# Designing a minibinder against UPF0102 protein PFREUD_14250

The binder covers a patch of UPF0102 protein PFREUD_14250 where a helix ends, turns through a loop and continues as a strand. Alanine, leucine, proline and valine make much of this surface nonpolar, with charged side chains alongside.

Target sequence: MSTLVTGRYGEDLAAEYLRGLGWTIVDRNWRCGSGELDIVAYEPVERTHTTVFVEVKYRTGRGFGDPLEAITATKRRHLRASCAQWLAEHGPTGVVRIDAIGIVGMRGSAPVLRHLRGLA

Starting binder, 77 residues: MKLTKKEAKELIKFLGAENAEALKEVLKEEGFEIDEEILKAFKEAAKESEEYAGVFTKEEKILFARLRLRRYAREQQ

The two are predicted to dock like this:
Amino acid sequence: MSTLVTGRYGEDLAAEYLRGLGWTIVDRNWRCGSGELDIVAYEPVERTHTTVFVEVKYRTGRGFGDPLEAITATKRRHLRASCAQWLAEHGPTGVVRIDAIGIVGMRGSAPVLRHLRGLA
Amino acid sequence: MKLTKKEAKELIKFLGAENAEALKEVLKEEGFEIDEEILKAFKEAAKESEEYAGVFTKEEKILFARLRLRRYAREQQ
Repeated sequence: MSTLVTGRYGEDLAAEYLRGLGWTIVDRNWRCGSGELDIVAYEPVERTHTTVFVEVKYRTGRGFGDPLEAITATKRRHLRASCAQWLAEHGPTGVVRIDAIGIVGMRGSAPVLRHLRGLA
Repeated sequence: MKLTKKEAKELIKFLGAENAEALKEVLKEEGFEIDEEILKAFKEAAKESEEYAGVFTKEEKILFARLRLRRYAREQQ
């Protein structure tokens, strides 16, 4: 199975998780000059929403430790620049947050998912 | 060109009151007028700006403003 297929699987899992929370997926794999956004979603908040940019890291049980540890300061800077560009091109802004979802796929059992709200 | 009051409030709320001078400079660079109505909108919305603080650097906030203004200019043509 190719790495491309495995990566899409992780994003699909993250999207389903977010939909399970009641969030609305508004964009996926959005690209601009500064990088790529994995998932853009609206988290419902009373009569409005928070626009949440979600970085997804997926791996199998082989390899590195916590998949979220791969999100470096340099990656965060590129992510923030891409988020600013998305916001500038799409509708009015409101409250914004950046989250991360780390997923570890395991043979013979359900994948393990961590959702970090508010990536610093 | 001119911003609406709503557009002006949205920009300054995102950038924060501390970046108002930078926003005025970007407005001039992008060909937007700054009149008394816009300055009033900045003052009113700046009182609410703390809600959006913390995610973006000053440079990223300025990038947002410039790109958004270019979008507004396109939409007015």

All structures and binding effects here are inferred by computation, not measured. Each candidate is made from the parent, meaning the best design so far, and its mutations carry forward only if it replaces that parent. Mutations always refer to the binder.

## 1. E10N/R71E

Compared with the parent, E10N/R71E is predicted to bind far worse. In the parent, binder Glu10 in helix 1 rests on target Pro92, while Arg71 in helix 4 hydrogen-bonds to the backbone of target Ala88 and Glu89. Glutamate cannot donate those bonds and may repel Glu89. The candidate has no reliable bound structure, and the starting design stays.

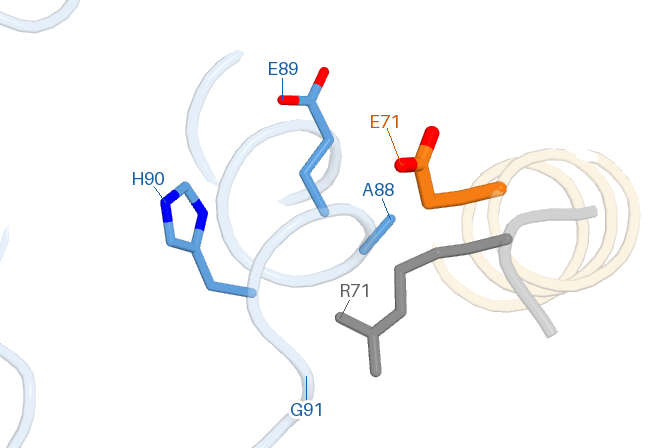
R71E near target Ala88, Glu89 and Gly91, with the old side chain gray, the new one orange and target residues blue. Each close-up shows one of several predicted models, with close polar atoms joined by dashes; some don't hold up in repeat predictions, and the text doesn't count them.

## 2. E60I/R71L

With E60I/R71L, affinity will probably fall sharply. Binder Glu60 in helix 4 forms a salt bridge with target Arg80, and Arg71 bonds to the target backbone. Hydrocarbon side chains can do neither job, which may be why no convincing complex emerges.

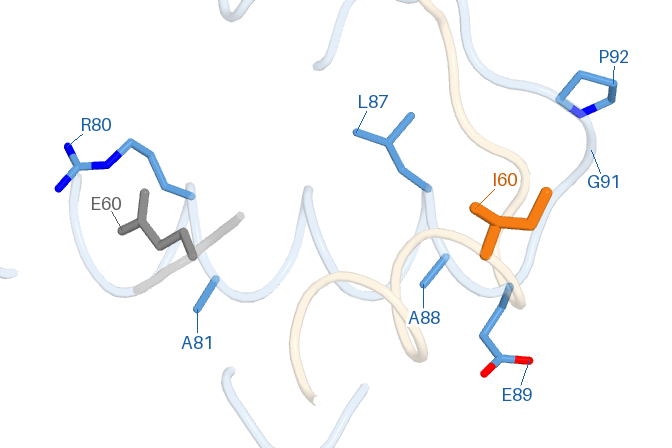
E60I superimposed on the parent's pose, with target residues including Arg80 and Ala81.

## 3. E10W/L67H

Between the parent and E10W/L67H, the better predicted binder is the parent, by far. Binder Leu67 in helix 4 lies against target Gln85 and Ala88, where a polar histidine ring may fit poorly. Tryptophan at binder position 10 could also crowd target Pro92. The new contacts are uncertain, so either mutation could be responsible.

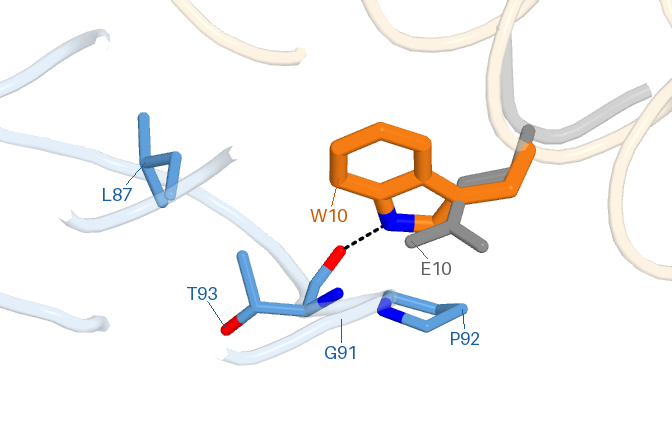
E10W beside target Leu87, Gly91, Pro92 and Thr93.

## 4. E60L/F64I/R68H

Set against the parent, E60L/F64I/R68H has far weaker computed binding. In the parent's helix 4, Phe64 covers target Leu87, Ala88 and Thr93, and Arg68 hydrogen-bonds to the backbone of target Leu87, Ala88 and Gly91. The candidate shortens both side chains and removes the charge facing target Arg80. It cannot be placed confidently on the target.

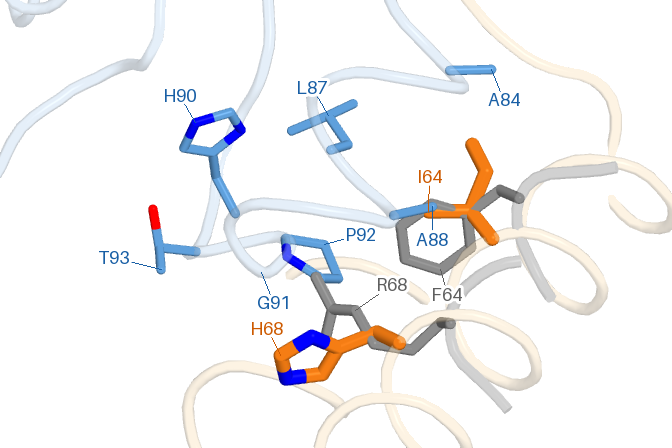
R68H and F64I with target Leu87, Ala88, Gly91 and Thr93.

## 5. E10V/E60W/R68D

Given E10V/E60W/R68D, expect a large loss of affinity. No dependable pose is found, but the parent suggests why. The end of a helix exposes carbonyl oxygens, which should welcome binder Arg68 and disfavor aspartate. Trp60 also cannot form the salt bridge to target Arg80, and Val10 offers less reach toward target Pro92.

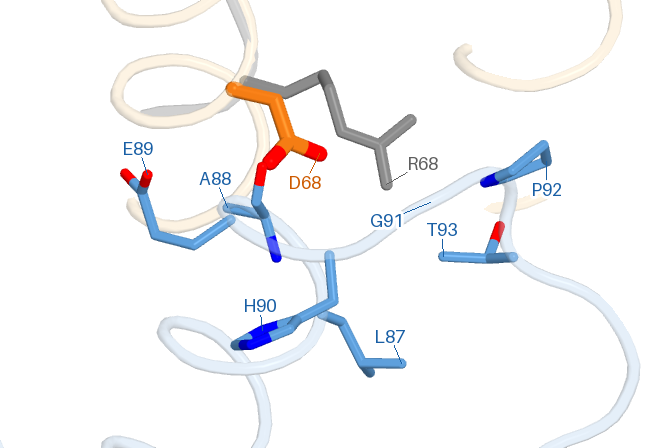
R68D overlaid on the parent's pose, near target Leu87, Ala88 and Gly91.

## 6. E10W/F56E

Of the parent and E10W/F56E, the parent is modelled as much the stronger binder. Its Phe56 reaches from a loop to target Arg80, Cys83, Ala84, Leu87 and Val96, spanning helix and strand. Burying a carboxylate in that mostly nonpolar spot is probably costly, though Trp10 may contribute. The candidate's placement is unresolved.

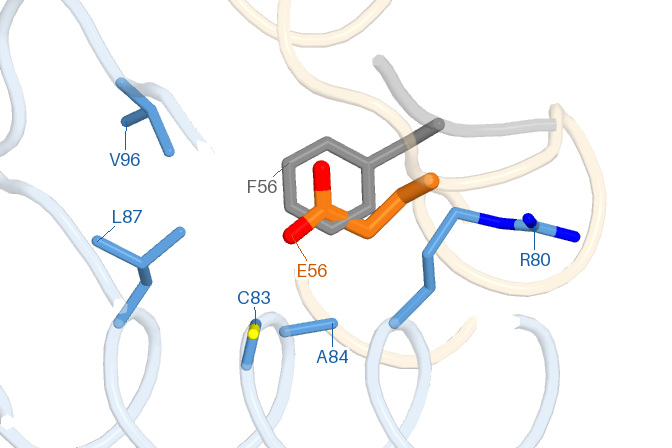
F56E mapped onto the parent's pose, among target Arg80, Cys83, Ala84, Leu87 and Val96.

## 7. E10D/F14A/F56Y

Weighed against the parent, E10D/F14A/F56Y comes out far worse in predicted binding. Binder Phe14 in helix 1 touches target Leu87, which alanine is unlikely to reach. Tyr56 keeps the ring but adds a hydroxyl that may lack room or a partner, and Asp10 shortens the side chain by target Pro92. No trustworthy pose is available to check these ideas.

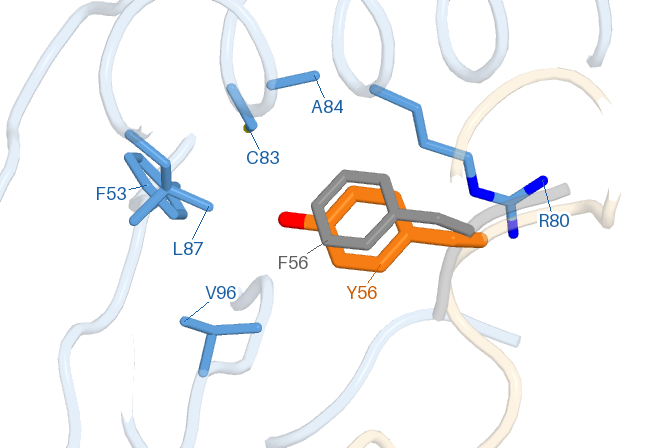
F56Y with target Phe53, Arg80, Cys83, Leu87 and Val96.

## 8. E51R/E60I

If E51R/E60I is introduced, affinity is expected to drop steeply. Binder Glu51 sits in a loop without lasting target contact, so suspicion falls on losing the salt bridge from Glu60 to target Arg80. Still, the charge reversal at position 51 is not tested separately, and no clear binding mode appears.

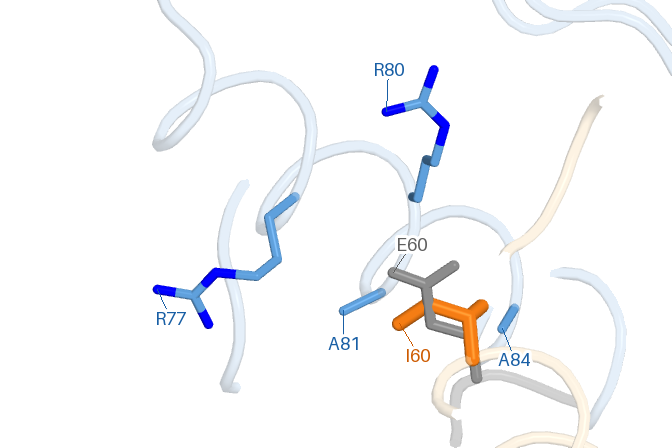
E60I facing target Arg77, Arg80, Ala81 and Ala84.

## 9. F56Q/E60P

Choosing between the parent and F56Q/E60P, the prediction strongly favors the parent. Glutamine puts a polar amide where the binder's ring met target Leu87 and Val96. Proline removes the partner of target Arg80 and may distort the beginning of helix 4. The candidate finds no well-defined position.

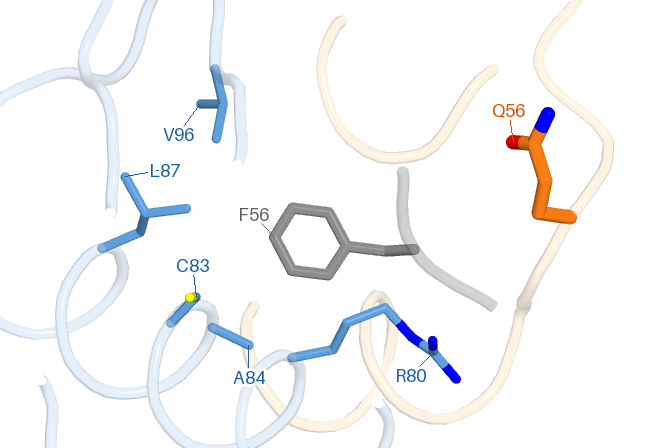
F56Q placed in the parent's pose, beside target Arg80, Leu87 and Val96.

## 10. E10D/E51Q/F64S

Next to the parent, E10D/E51Q/F64S is computed to bind much more weakly. The changes at binder positions 10 and 51 are chemically mild, whereas Ser64 removes a whole ring from target Leu87, Ala88 and Thr93. Lost nonpolar burial is a plausible cause, although the new interface is too uncertain to read.

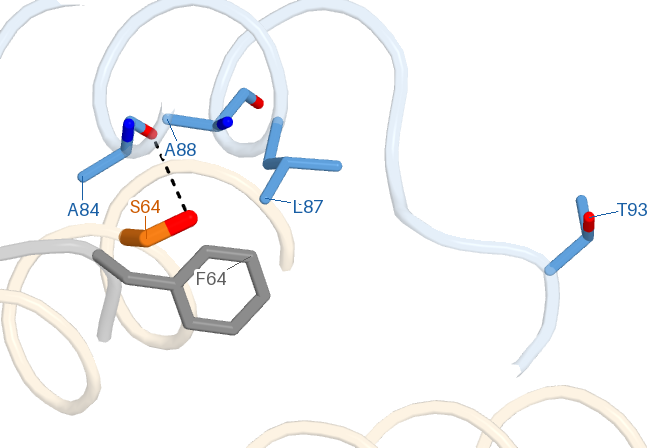
F64S opposite target Ala84, Leu87, Ala88 and Thr93.

## 11. F14R/F56D

With F14R/F56D, predicted affinity decreases greatly. Both binder phenylalanines contact target Leu87 in the parent, and both become charged. Such groups prefer water to a leucine surface, which could explain the lack of a credible complex.

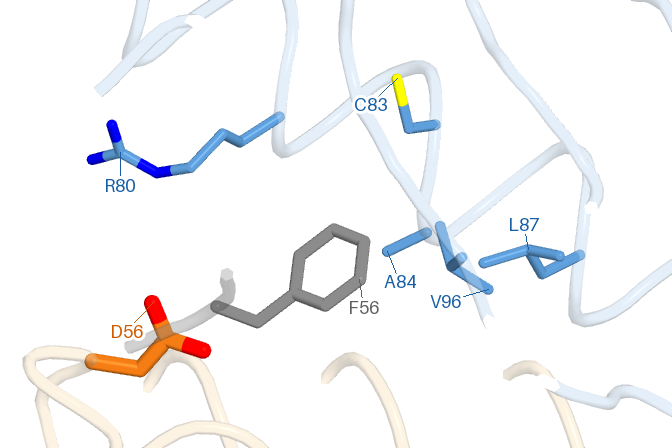
F56D superimposed on the parent's pose, near target Cys83, Ala84, Leu87 and Val96.

## 12. T57S/R68M/R74K

Between the parent and T57S/R68M/R74K, the parent is expected to bind far better. Binder Thr57, in the loop, only grazes target Arg80, and Arg74 has no persistent contact. That makes Met68 the likeliest cause, since it is long but cannot donate side-chain hydrogen bonds to the target backbone. The bound arrangement remains undetermined.

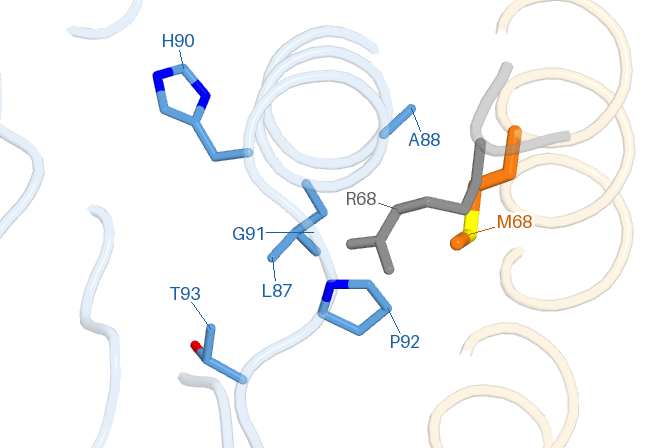
R68M by target Leu87, Ala88, His90 and Gly91.

## 13. E51Y/R68Q/R71L

Assessed against the parent, E51Y/R68Q/R71L has far poorer modelled binding. Both binder arginines that address the end of the target helix are gone. Gln68 can donate hydrogen bonds but is shorter and neutral, and the Leu71 side chain donates none. Without a reliable pose, the role of Tyr51 is unknown. The starting design is still the parent.

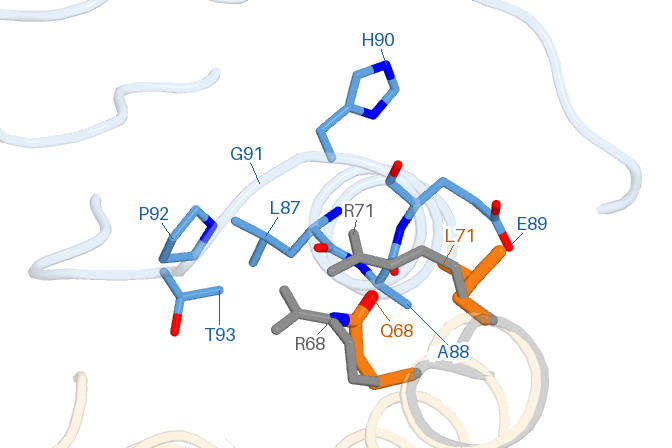
R68Q and R71L overlaid on the parent's pose, along target Leu87 through Thr93.

## 14. T57E/L67V

Given T57E/L67V, expect a large gain in affinity. Binder Glu57 only brushes target Arg80, as threonine did, and Val67 keeps target Ala88 while letting go of Gln85. Elsewhere, binder Glu60 and Leu63 gain contact with target Ala81. Binder Tyr52 leaves target Val95, Phe64 leaves target Thr93, and Arg71 loses its bond to the target's Ala88 backbone.

These contacts do not readily explain so large a gain. Glu57 may attract Arg80 at a distance, or the smaller valine may let helix 4 settle differently. Both mutations carry forward in the new parent.

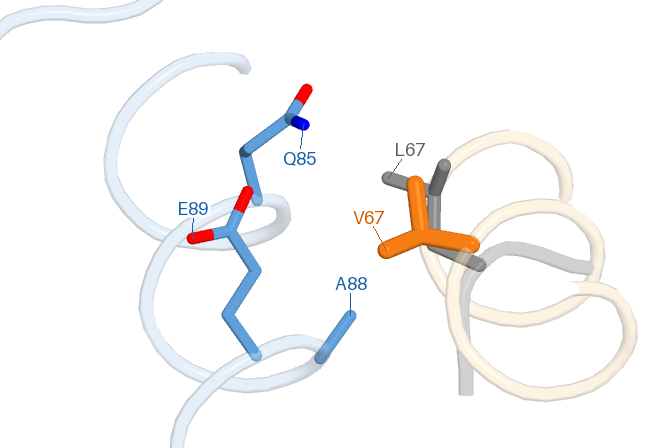
L67V against target Gln85, Ala88 and Glu89.

## 15. V67L/R68E

Of the parent and V67L/R68E, the stronger predicted binder is the parent, by a wide margin. Leu67 merely restores the starting residue, while Glu68 replaces the arginine that bonds to the backbone of target Ala88. An acid facing that carbonyl seems the likelier problem, but the reversion may matter too. No secure pose results, and the parent stays.

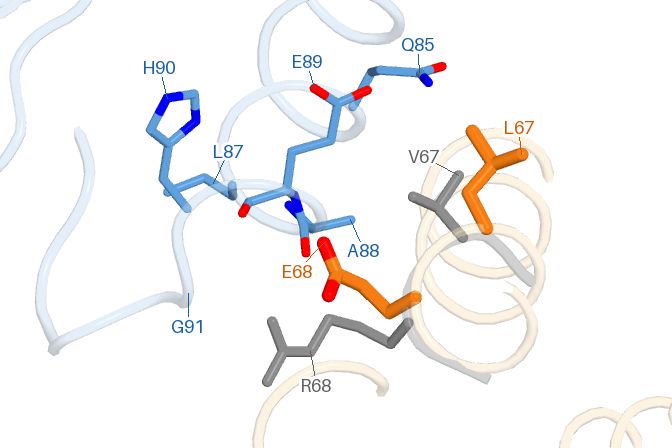
R68E and V67L mapped onto the parent's pose, with target Gln85, Ala88 and Glu89.

## 16. F64Y/V67L/R71K

Compared with the parent, F64Y/V67L/R71K is predicted to bind better. Binder Tyr64 keeps the ring's contacts with target Leu87, Ala88 and Pro92, Leu67 regains target Gln85, and Lys71 still lies against target Glu89. Binder Tyr52 also picks up target Pro92.

Each mutation preserves aromatic, aliphatic or positive character, which may allow a closer fit without sacrificing useful chemistry. None can take sole credit, and together they make the new parent.

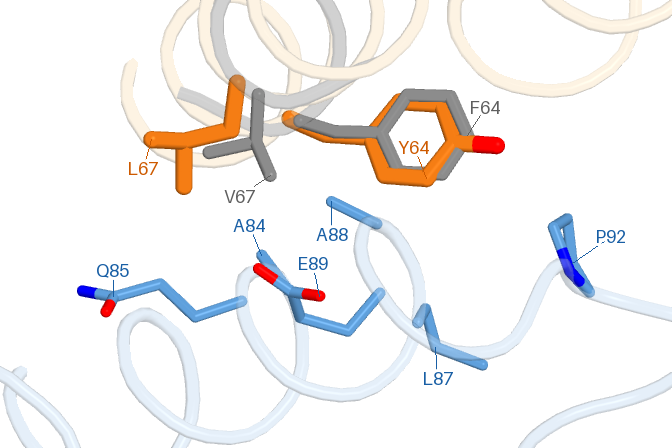
F64Y and V67L with target Gln85, Leu87, Ala88 and Pro92.

## 17. E51L/L63F/K71Q

With E51L/L63F/K71Q, affinity will probably decrease. Binder Leu51 makes fuller contact with target Val95, Phe63 keeps target Ala81 and Gln85, and Tyr64 adds target Ala84. Gln71, however, only skims target Ala88 and Glu89. Losing the positive charge near Glu89 may outweigh the added packing, or the larger Phe63 may fit less well. The parent is retained.

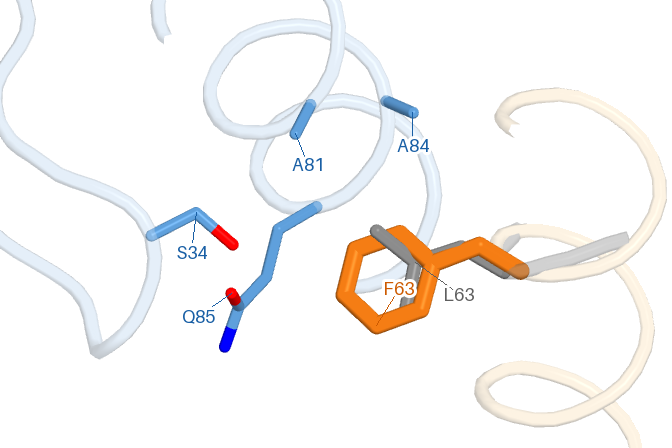
L63F near target Ala81, Ala84 and Gln85.

## 18. V55L/E57V/E60D

Between the parent and V55L/E57V/E60D, the parent has the better computed binding. In the binder's loop, Leu55 keeps target Ile98 but loses Val96, and Val57 has no stable contact. Asp60 still touches target Arg80 without the salt bridge, perhaps because it is too short. Binder Phe14 and Tyr52 also leave target Pro92, and Leu63 leaves target Ala81. None of these mutations is kept.

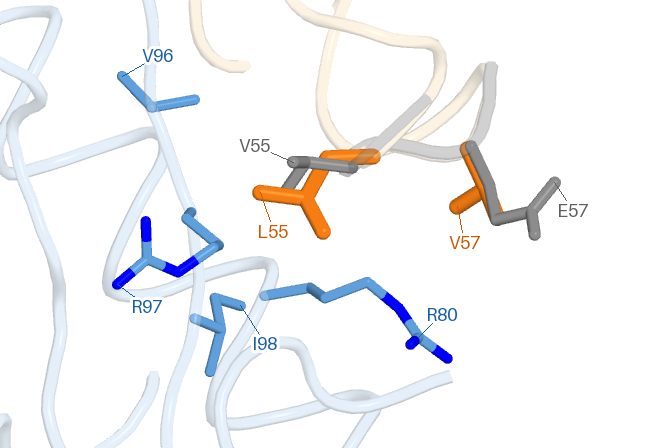
V55L and E57V beside target Arg80, Val96, Arg97 and Ile98.

## 19. V55I/E60D

Set against the parent, V55I/E60D is modelled as binding worse. Binder Ile55 adds target Arg97 to its contacts with Val96 and Ile98. Asp60 still touches target Arg80 but forms its salt bridge with target Arg77, and binder Phe56 loses contact with Arg80. The new pairing may be a poor substitute, though Ile55 could share the blame. The parent stands.

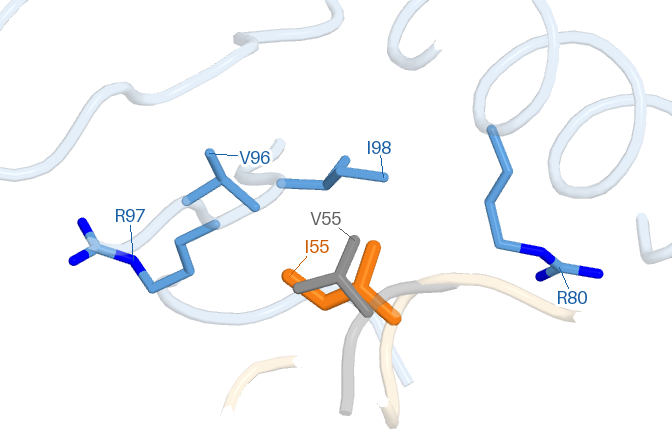
V55I with target Arg80, Val96, Arg97 and Ile98.

## The resulting design and what the target wants

The best design is candidate 16, which is predicted to bind far better than the start and has a confidently modelled interface. Its net mutations are T57E/F64Y/R71K, since position 67 returns to leucine.

Final sequence: MKLTKKEAKELIKFLGAENAEALKEVLKEEGFEIDEEILKAFKEAAKESEEYAGVFEKEEKILYARLRLRKYAREQQ

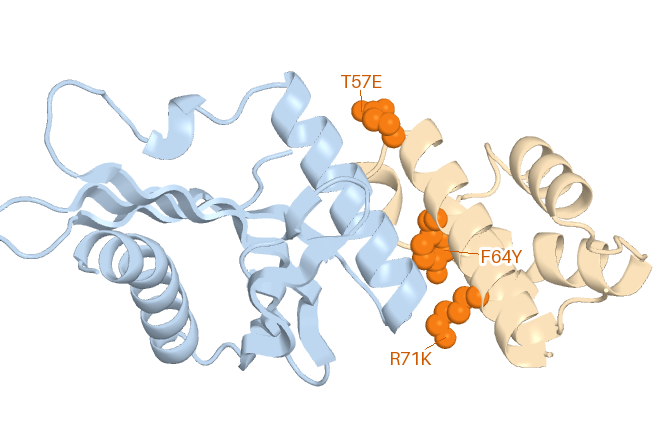
The whole final complex, with the target pale blue, the binder pale orange and the side chains changed by T57E/F64Y/R71K as orange spheres.

Every candidate combines mutations, so preferences at single positions are inferences. The predictions favor a nonpolar center around target Leu87, made of binder Phe14, Phe56 and an aromatic ring at position 64. Binder Tyr52 and Val55 extend it over the target's loop and strand, while Leu63 and a leucine or valine at 67 cover the helix.

Around that center, they favor charged side chains with enough reach: binder Glu60 for target Arg80, Arg68 for the backbone of target Ala88, and lysine or arginine at 71 beside target Glu89. Binder Glu57 accompanies the largest predicted gain, though it makes little direct contact.

The predictions argue against polar or charged replacements at binder positions 14 and 56, even tyrosine at 56, and against losing the ring at 64 or the positive charge at 71. They also favor leaving Glu60 and Arg68 alone, since every candidate that replaces either is predicted to bind worse, even when aspartate preserves the charge at 60.